# A minibinder against a Knr4/Smi1-like domain

A glutamate on one of the target's strands stands out in this site, meeting both a lysine and a histidine of the starting binder. The rest of the site includes a helical patch rich in phenylalanine and several loops, one built of glycine and alanine. The target is a Knr4/Smi1-like domain-containing protein from Rhodobacterales, possibly one domain of a longer chain, and the binder is a helical minibinder of 81 residues.

Target sequence: MFKDKDWHVQIGAAPTELDDLMAASGNSLPDDYLSFLSMSNGGEGPLSIDPLNLVLDDAAFVAETMRAGTFATFFPGLIVIGSNGAGEAIAFDFRRGEANGIVYFDVTNSDLSESIQPLAASFTELMSLVNPREA

Starting binder: MSEVERRIAEQERLKADPFLKRDPMVVILILTVLRLLKNEENALNWGAPEEKLRGHREAIAEHRDLLAESIEEHIAEEARR

Predicted starting complex, target first:
């Protein structure tokens, strides 16, 4: 899981925090992501490909931003779950109604469609891109 | 209270401001700065090297500047109404 990865773990999400996130998302979020948050509620690690770093938001932050609806106004169909620690967000891609992988994009780019880049086919694949712990 | 905790608390107060809430881009940038502050807090807690912490701080500063610019534009737009 994290053992062989350069991943800086957080304490896992409480069941109530996961329930709140599931309620805020209408139960649309993938199970592998929710299971990961139960073991590490956020965290940070370098990625082997662009955007080169993953800083995962905790469950409460994701639920709050979804409930506010503000991201949906500018980034319809994307559910932001983290960033590269800078100006690029990392999100589940729901633009076709169901989860269709994970993308990253520049939150300040007014032309969102040209900013969106594919990152991984699933949350499990995203985590596989975290660099190994140095031996 | 640490410096980053104090800045998080200040950012949370901005999030609640009824005037700022009128502009969705201002809200996006308030939330972006809040996320970046939480990222720095977590990095401090796991003992990130100074180089990594510097990167977090630079990202925070950049987005605080963007937020300030967005607030000024919002104020100007509201003054024209």

Every structure and outcome here is a computational prediction, and none has been tested by experiment. Each trial makes one or two swaps in the incumbent, the best design so far.

## Binder helices across the site

Trial 1 pairs L31I in helix 2 with A59L in helix 3, and the swaps spare predicted affinity for the target. Binder Leu31 rests on target Thr65, whereas Ile31 lies against Phe61 and Thr70. Binder Leu59 meets target Ala86 just as the alanine does. One set of nonpolar contacts seems to be traded for another of similar worth, and the starting design remains the incumbent.

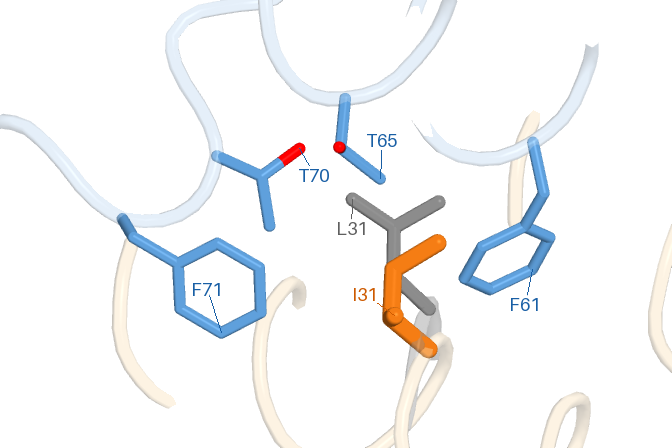
The L31I swap beside target Phe61, Thr65, Thr70 and Phe71, with the old side chain gray, the new one orange and target residues blue. Only one of the repeated predictions is pictured each time, with dashes for its possible hydrogen bonds; a bond that most other predictions lack is treated as absent in the text.

In trial 2, it seems that K52D with H63R is unfavorable to predicted binding. In helix 3, binder Lys52 forms a salt bridge with target Glu44 and a hydrogen bond to Asn53. The shorter, negative Asp52 holds neither. Position 63 only grazes the target loops as histidine or arginine, so the lost lysine is the likelier cause, though the swaps are not separated. Neither is kept.

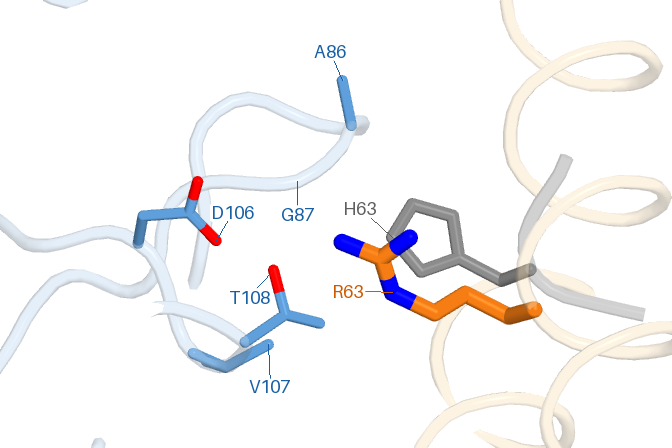
The H63R swap near target Ala86, Gly87, Asp106, Val107 and Thr108.

In trial 3, the binder bearing K15N and W46Q is predicted to engage the target far less tightly than the incumbent does. Binder Lys15, in helix 1, pairs with target Glu64, and binder Trp46, in helix 2, leans on target His8. The swaps replace a charge and a broad ring with neutral amides. The variant cannot be placed reliably on the target, so its contacts are unknown and the blame cannot be divided. The incumbent stands.

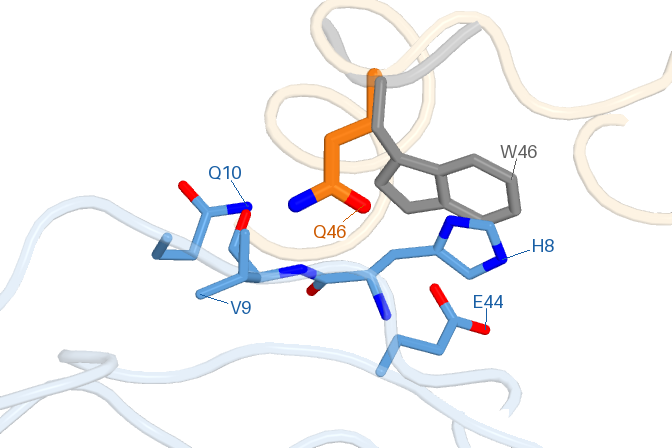
The W46Q swap, laid onto the earlier design's pose, near target His8, Val9, Gln10 and Glu44.

## The phenylalanine cluster and the Thr108 loop

Trial 4 makes I28T and N42P, both in helix 2, and for predicted binding the pair is very harmful. Binder Ile28 contacts target Thr70, Phe71 and Phe74, but the smaller, more polar Thr28 keeps only Thr70. Binder Asn42 skims target Gln10, while Pro42 meets Glu44 and Val55 as the binder shifts and its Trp46 leaves target His8. Poorer cover of the rings and a proline that strains the helix are both plausible causes. The pair is dropped.

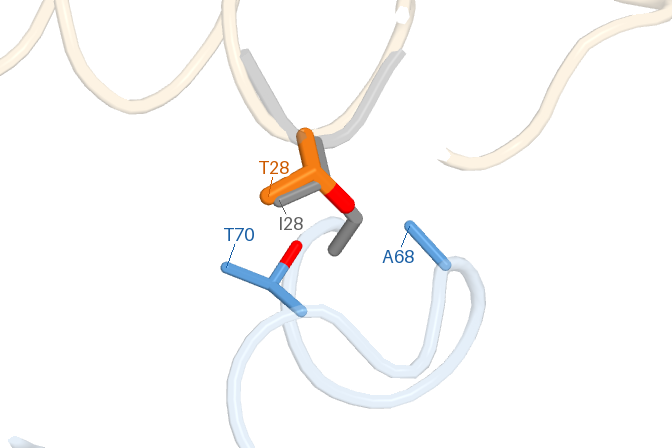
The I28T swap near target Ala68 and Thr70, with the old binder laid onto the new pose.

In trial 5, with I28M and H63R in place, the binder is expected to bind more tightly. Binder Met28 gives up target Thr70 but reaches Phe75 along with Phe71 and Phe74. A long, flexible, sulfur-bearing side chain suits such a cluster of rings. Binder Arg63 still only brushes the loops, which points to the methionine without proving it. Both swaps enter the incumbent.

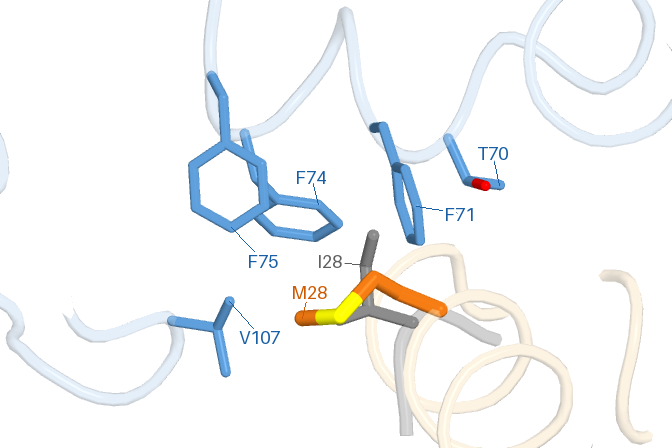
The I28M swap among target Thr70, Phe71, Phe74, Phe75 and Val107.

In trial 6, the L66K swap leaves computed affinity about where it is. Binder Leu66, in helix 3, is by now only just in reach of target Thr108, and Lys66 makes no lasting contact. The position appears to lie at the rim, where a charge can face solvent. Leucine stays.

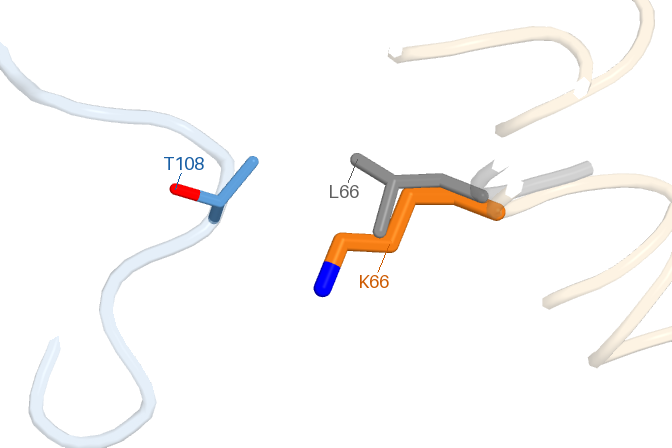
The L66K swap near target Thr108.

## Around His8, Glu44 and Asp57

In trial 7, W46H, placed in the incumbent, appears strongly unfavorable to modelled binding. Binder Trp46 sits against target His8, whereas His46 makes only glancing contact with His8, Val9 and Gln10. New hydrogen bonds from binder Asn39 to target Ser83 and from binder His56 to the backbone of target Gly85 do not compensate. This single swap suggests that the breadth of the indole matters, and Trp46 is retained.

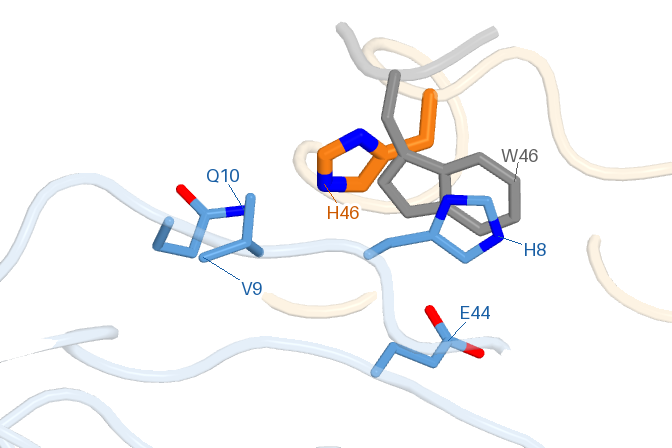
The W46H swap beside target His8, Val9, Gln10 and Glu44.

In trial 8, the binder carrying A43V and K52E is computed to hold the target much less tightly than the incumbent does. Position 43, in helix 2, hardly reaches target Glu44 with either side chain. Binder Glu52, however, replaces a salt bridge to Glu44 with a nearby like charge, and binder Met28 also loses target Phe74. Repulsion is the likely explanation, in keeping with the loss that accompanies Asp52. Neither swap is kept.

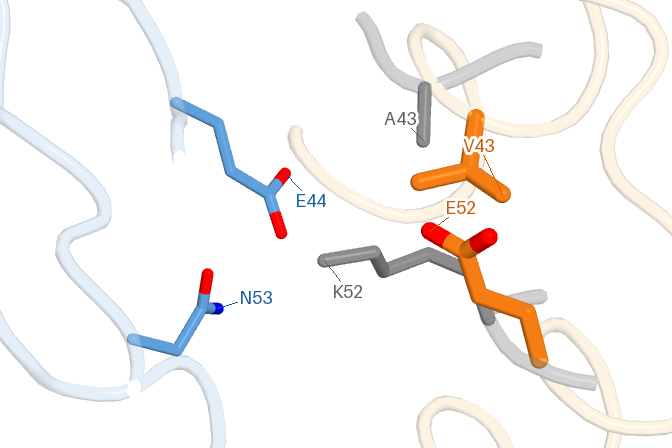
The K52E and A43V swaps near target Glu44 and Asn53.

Trial 9 makes R35L in helix 2, and for predicted binding it is inconsequential. Binder Leu35 still lies against target Asp57 and Phe61 but lacks the arginine's salt bridge to Asp57 and hydrogen bond to Ser83. Those polar links may add little beyond the packing that both side chains supply. The incumbent keeps Arg35.

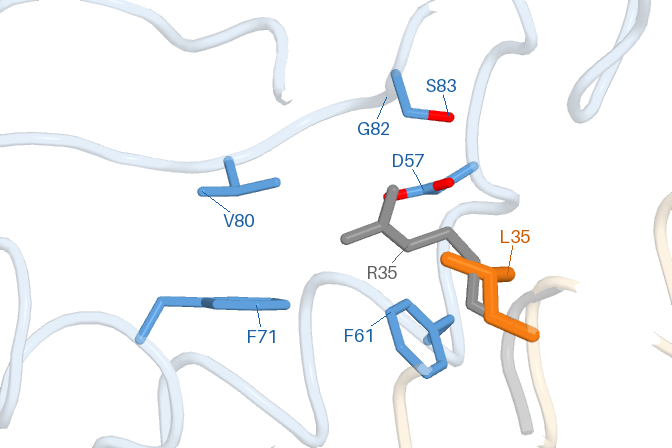
The R35L swap among target Asp57, Phe61, Phe71 and Ser83.

In trial 10, once K52R is made, the binder is predicted to bind more loosely. Binder Arg52 preserves the salt bridge with target Glu44 but loses the hydrogen bond to Asn53. Positive charge alone is evidently not the whole story. The bulkier guanidinium group may fit less well, although the contacts do not settle the reason. Lys52 stays.

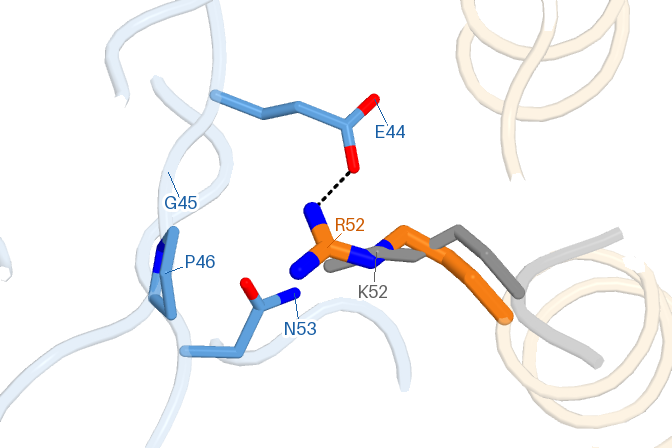
The K52R swap beside target Glu44, Gly45, Pro46 and Asn53.

In trial 11, the H56Y swap in helix 3 boosts predicted affinity. Like the histidine, binder Tyr56 forms a hydrogen bond to target Glu44, and its larger ring also settles against Glu44 and Gly85. Glycine leaves the backbone open to a flat ring, which may explain the gain. Binder Lys52 loses its bond to target Asn53 here too, so that bond seems dispensable. Tyr56 is carried forward.

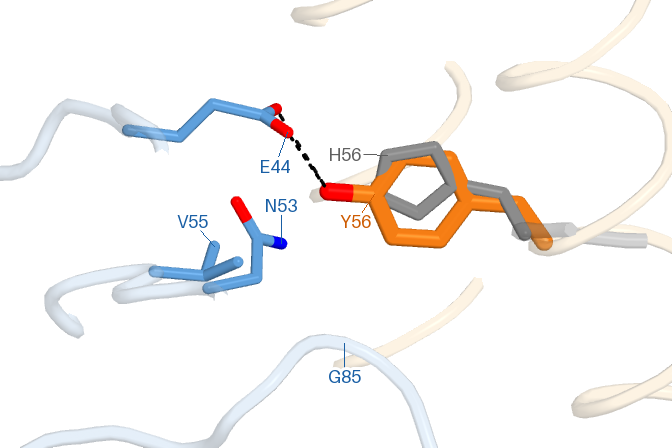
The H56Y swap among target Glu44, Asn53, Val55 and Gly85.

## The Gly85 and Val107 loops and the helical patch

In trial 12, it seems that R63W makes little difference to computed binding. Binder Trp63 rests on target Val107 and Thr108, which the arginine only grazes. Meanwhile binder Met28 loses target Phe75, perhaps cancelling the benefit. The incumbent is unchanged.

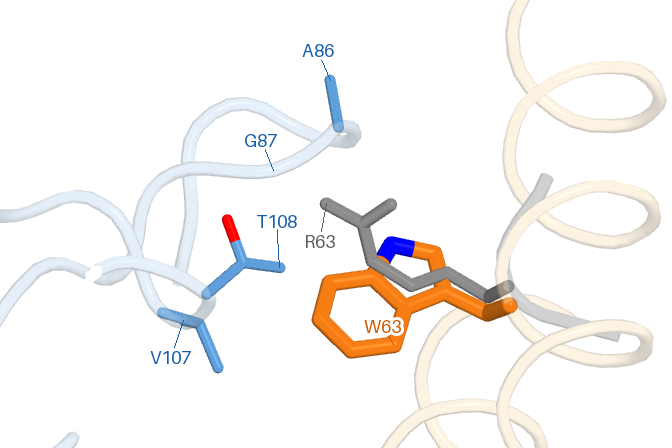
The R63W swap beside target Ala86, Gly87, Val107 and Thr108.

In trial 13, the binder bearing P24Y and Y56S is modelled as engaging the target far less tightly than the incumbent. Early in helix 2, binder Tyr24 keeps the proline's contact with target Phe74 and adds Phe75 and a hydrogen bond to the Val107 backbone. Binder Ser56 loses hold of target Glu44 and Gly85. The binder also moves, taking its Met25 and Met28 off target Phe74. Either swap could be responsible, and both are discarded.

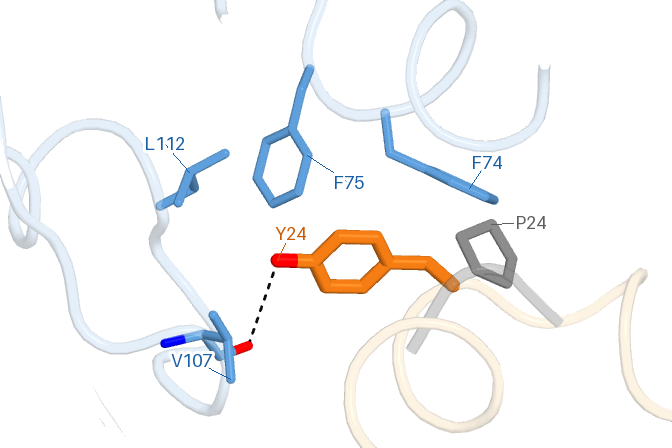
The P24Y swap near target Phe74, Phe75, Val107 and Leu112, with the old binder laid onto the new pose.

Trial 14 combines L36V with R63W, and for predicted binding the pair is beneficial. Binder Trp63 again covers target Val107 and Thr108, while Val36, in helix 2, draws back from the leucine's contact with target Gly85. Since R63W alone is neutral, valine appears to help in this setting. The contacts do not show why, especially as binder Lys52 loses its salt bridge to target Glu44. Both swaps join the incumbent.

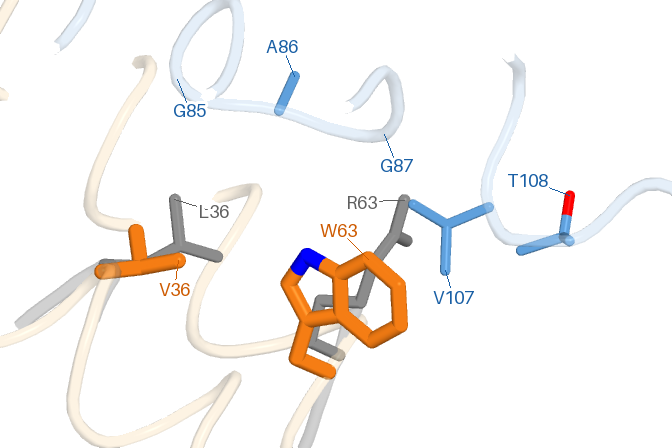
The R63W and L36V swaps near target Gly85, Ala86, Gly87, Val107 and Thr108.

In trial 15, with P24L and V27I in helix 2, the binder is expected to bind much more loosely. Binder Leu24 touches target Thr73 as well as Phe74, but Ile27 loses the valine's contact with target Thr70. The binder repositions, and its Lys15 parts from target Glu64. Both replacements of Pro24 coincide with a shift, so the rigid proline may help seat the helix, though neither is tested alone. The incumbent holds.

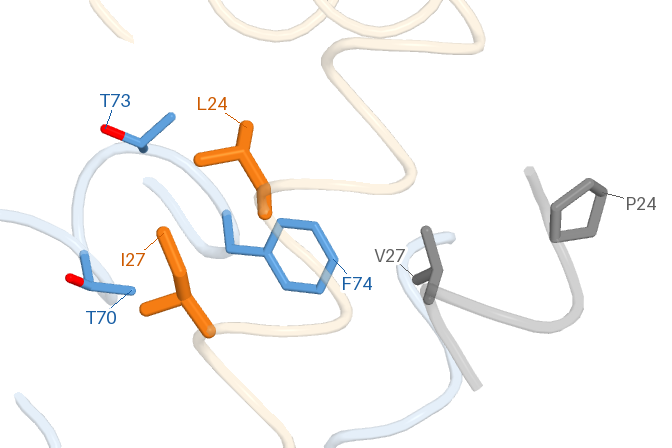
The P24L and V27I swaps near target Thr70, Thr73 and Phe74, with the old binder laid onto the new pose.

In trial 16, the L31G and V36L swaps raise predicted affinity. Binder Leu31 lies against target Phe61, Glu64 and Thr65, whereas Gly31 only skims Phe61 and Thr70. The restored binder Leu36 covers target Gly85 and Ala86. Binder Pro24, Met28 and Leu34 also gain contacts with target Thr73, Val107 and Phe61, respectively. Removing bulk at position 31 may let helix 2 settle closer, despite glycine's usual cost to a helix, but neither swap is isolated. Both are kept.

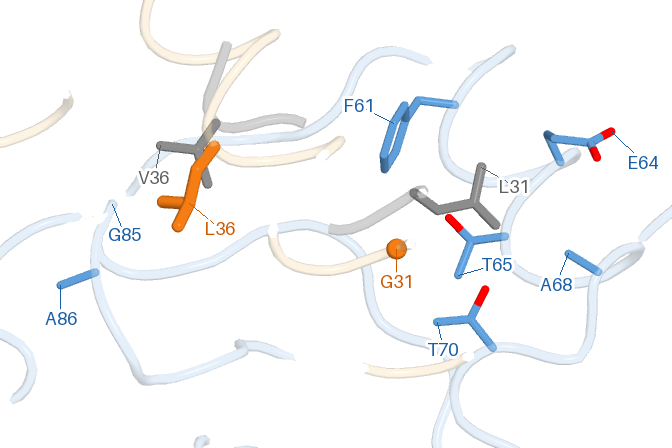
The L31G and V36L swaps among target Phe61, Glu64, Thr65, Thr70, Gly85 and Ala86.

## The whole interface

The design from trial 16 is the best overall. It differs from the start by I28M, L31G, H56Y and H63W, its predicted binding is far better, and its interface is modelled with confidence.

Final binder: MSEVERRIAEQERLKADPFLKRDPMVVMLIGTVLRLLKNEENALNWGAPEEKLRGYREAIAEWRDLLAESIEEHIAEEARR

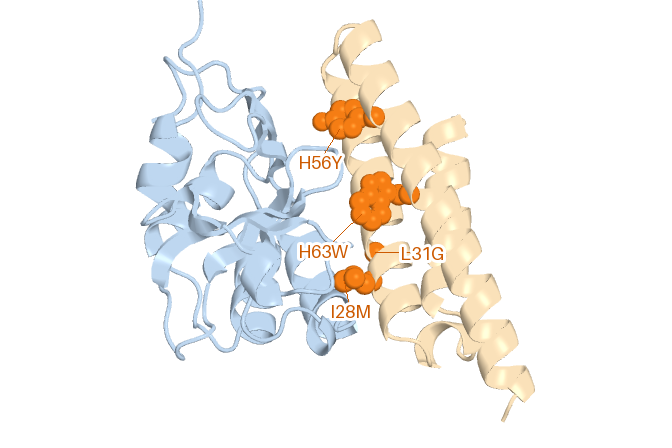
The final complex, with the target pale blue, the binder pale orange and the side chains that differ from the start as orange spheres.

Along binder helix 2, the predictions favor a flexible nonpolar residue such as Met28 against target Phe71, Phe74 and Phe75, supported by binder Pro24 and Met25. They also favor glycine at 31 together with leucine at 36, and the broad ring of Trp46 against target His8. In helix 3 they favor Lys52 and Tyr56 facing target Glu44, one supplying charge and the other a hydrogen-bonding ring. Binder Trp63 covers the target's Val107 loop, though it brings no gain alone, and binder Lys15 pairs with target Glu64.

The preferences at binder positions 46, 52 and 56 are the firmest because they rest on single swaps, while positions 35 and 66 tolerate the changes tried. The predictions argue against a smaller side chain at 46 or arginine at 52. Less directly, from paired swaps, they argue against an acid at 52, small polar residues at 28 or 56, proline at 42 and bulky replacements for Pro24.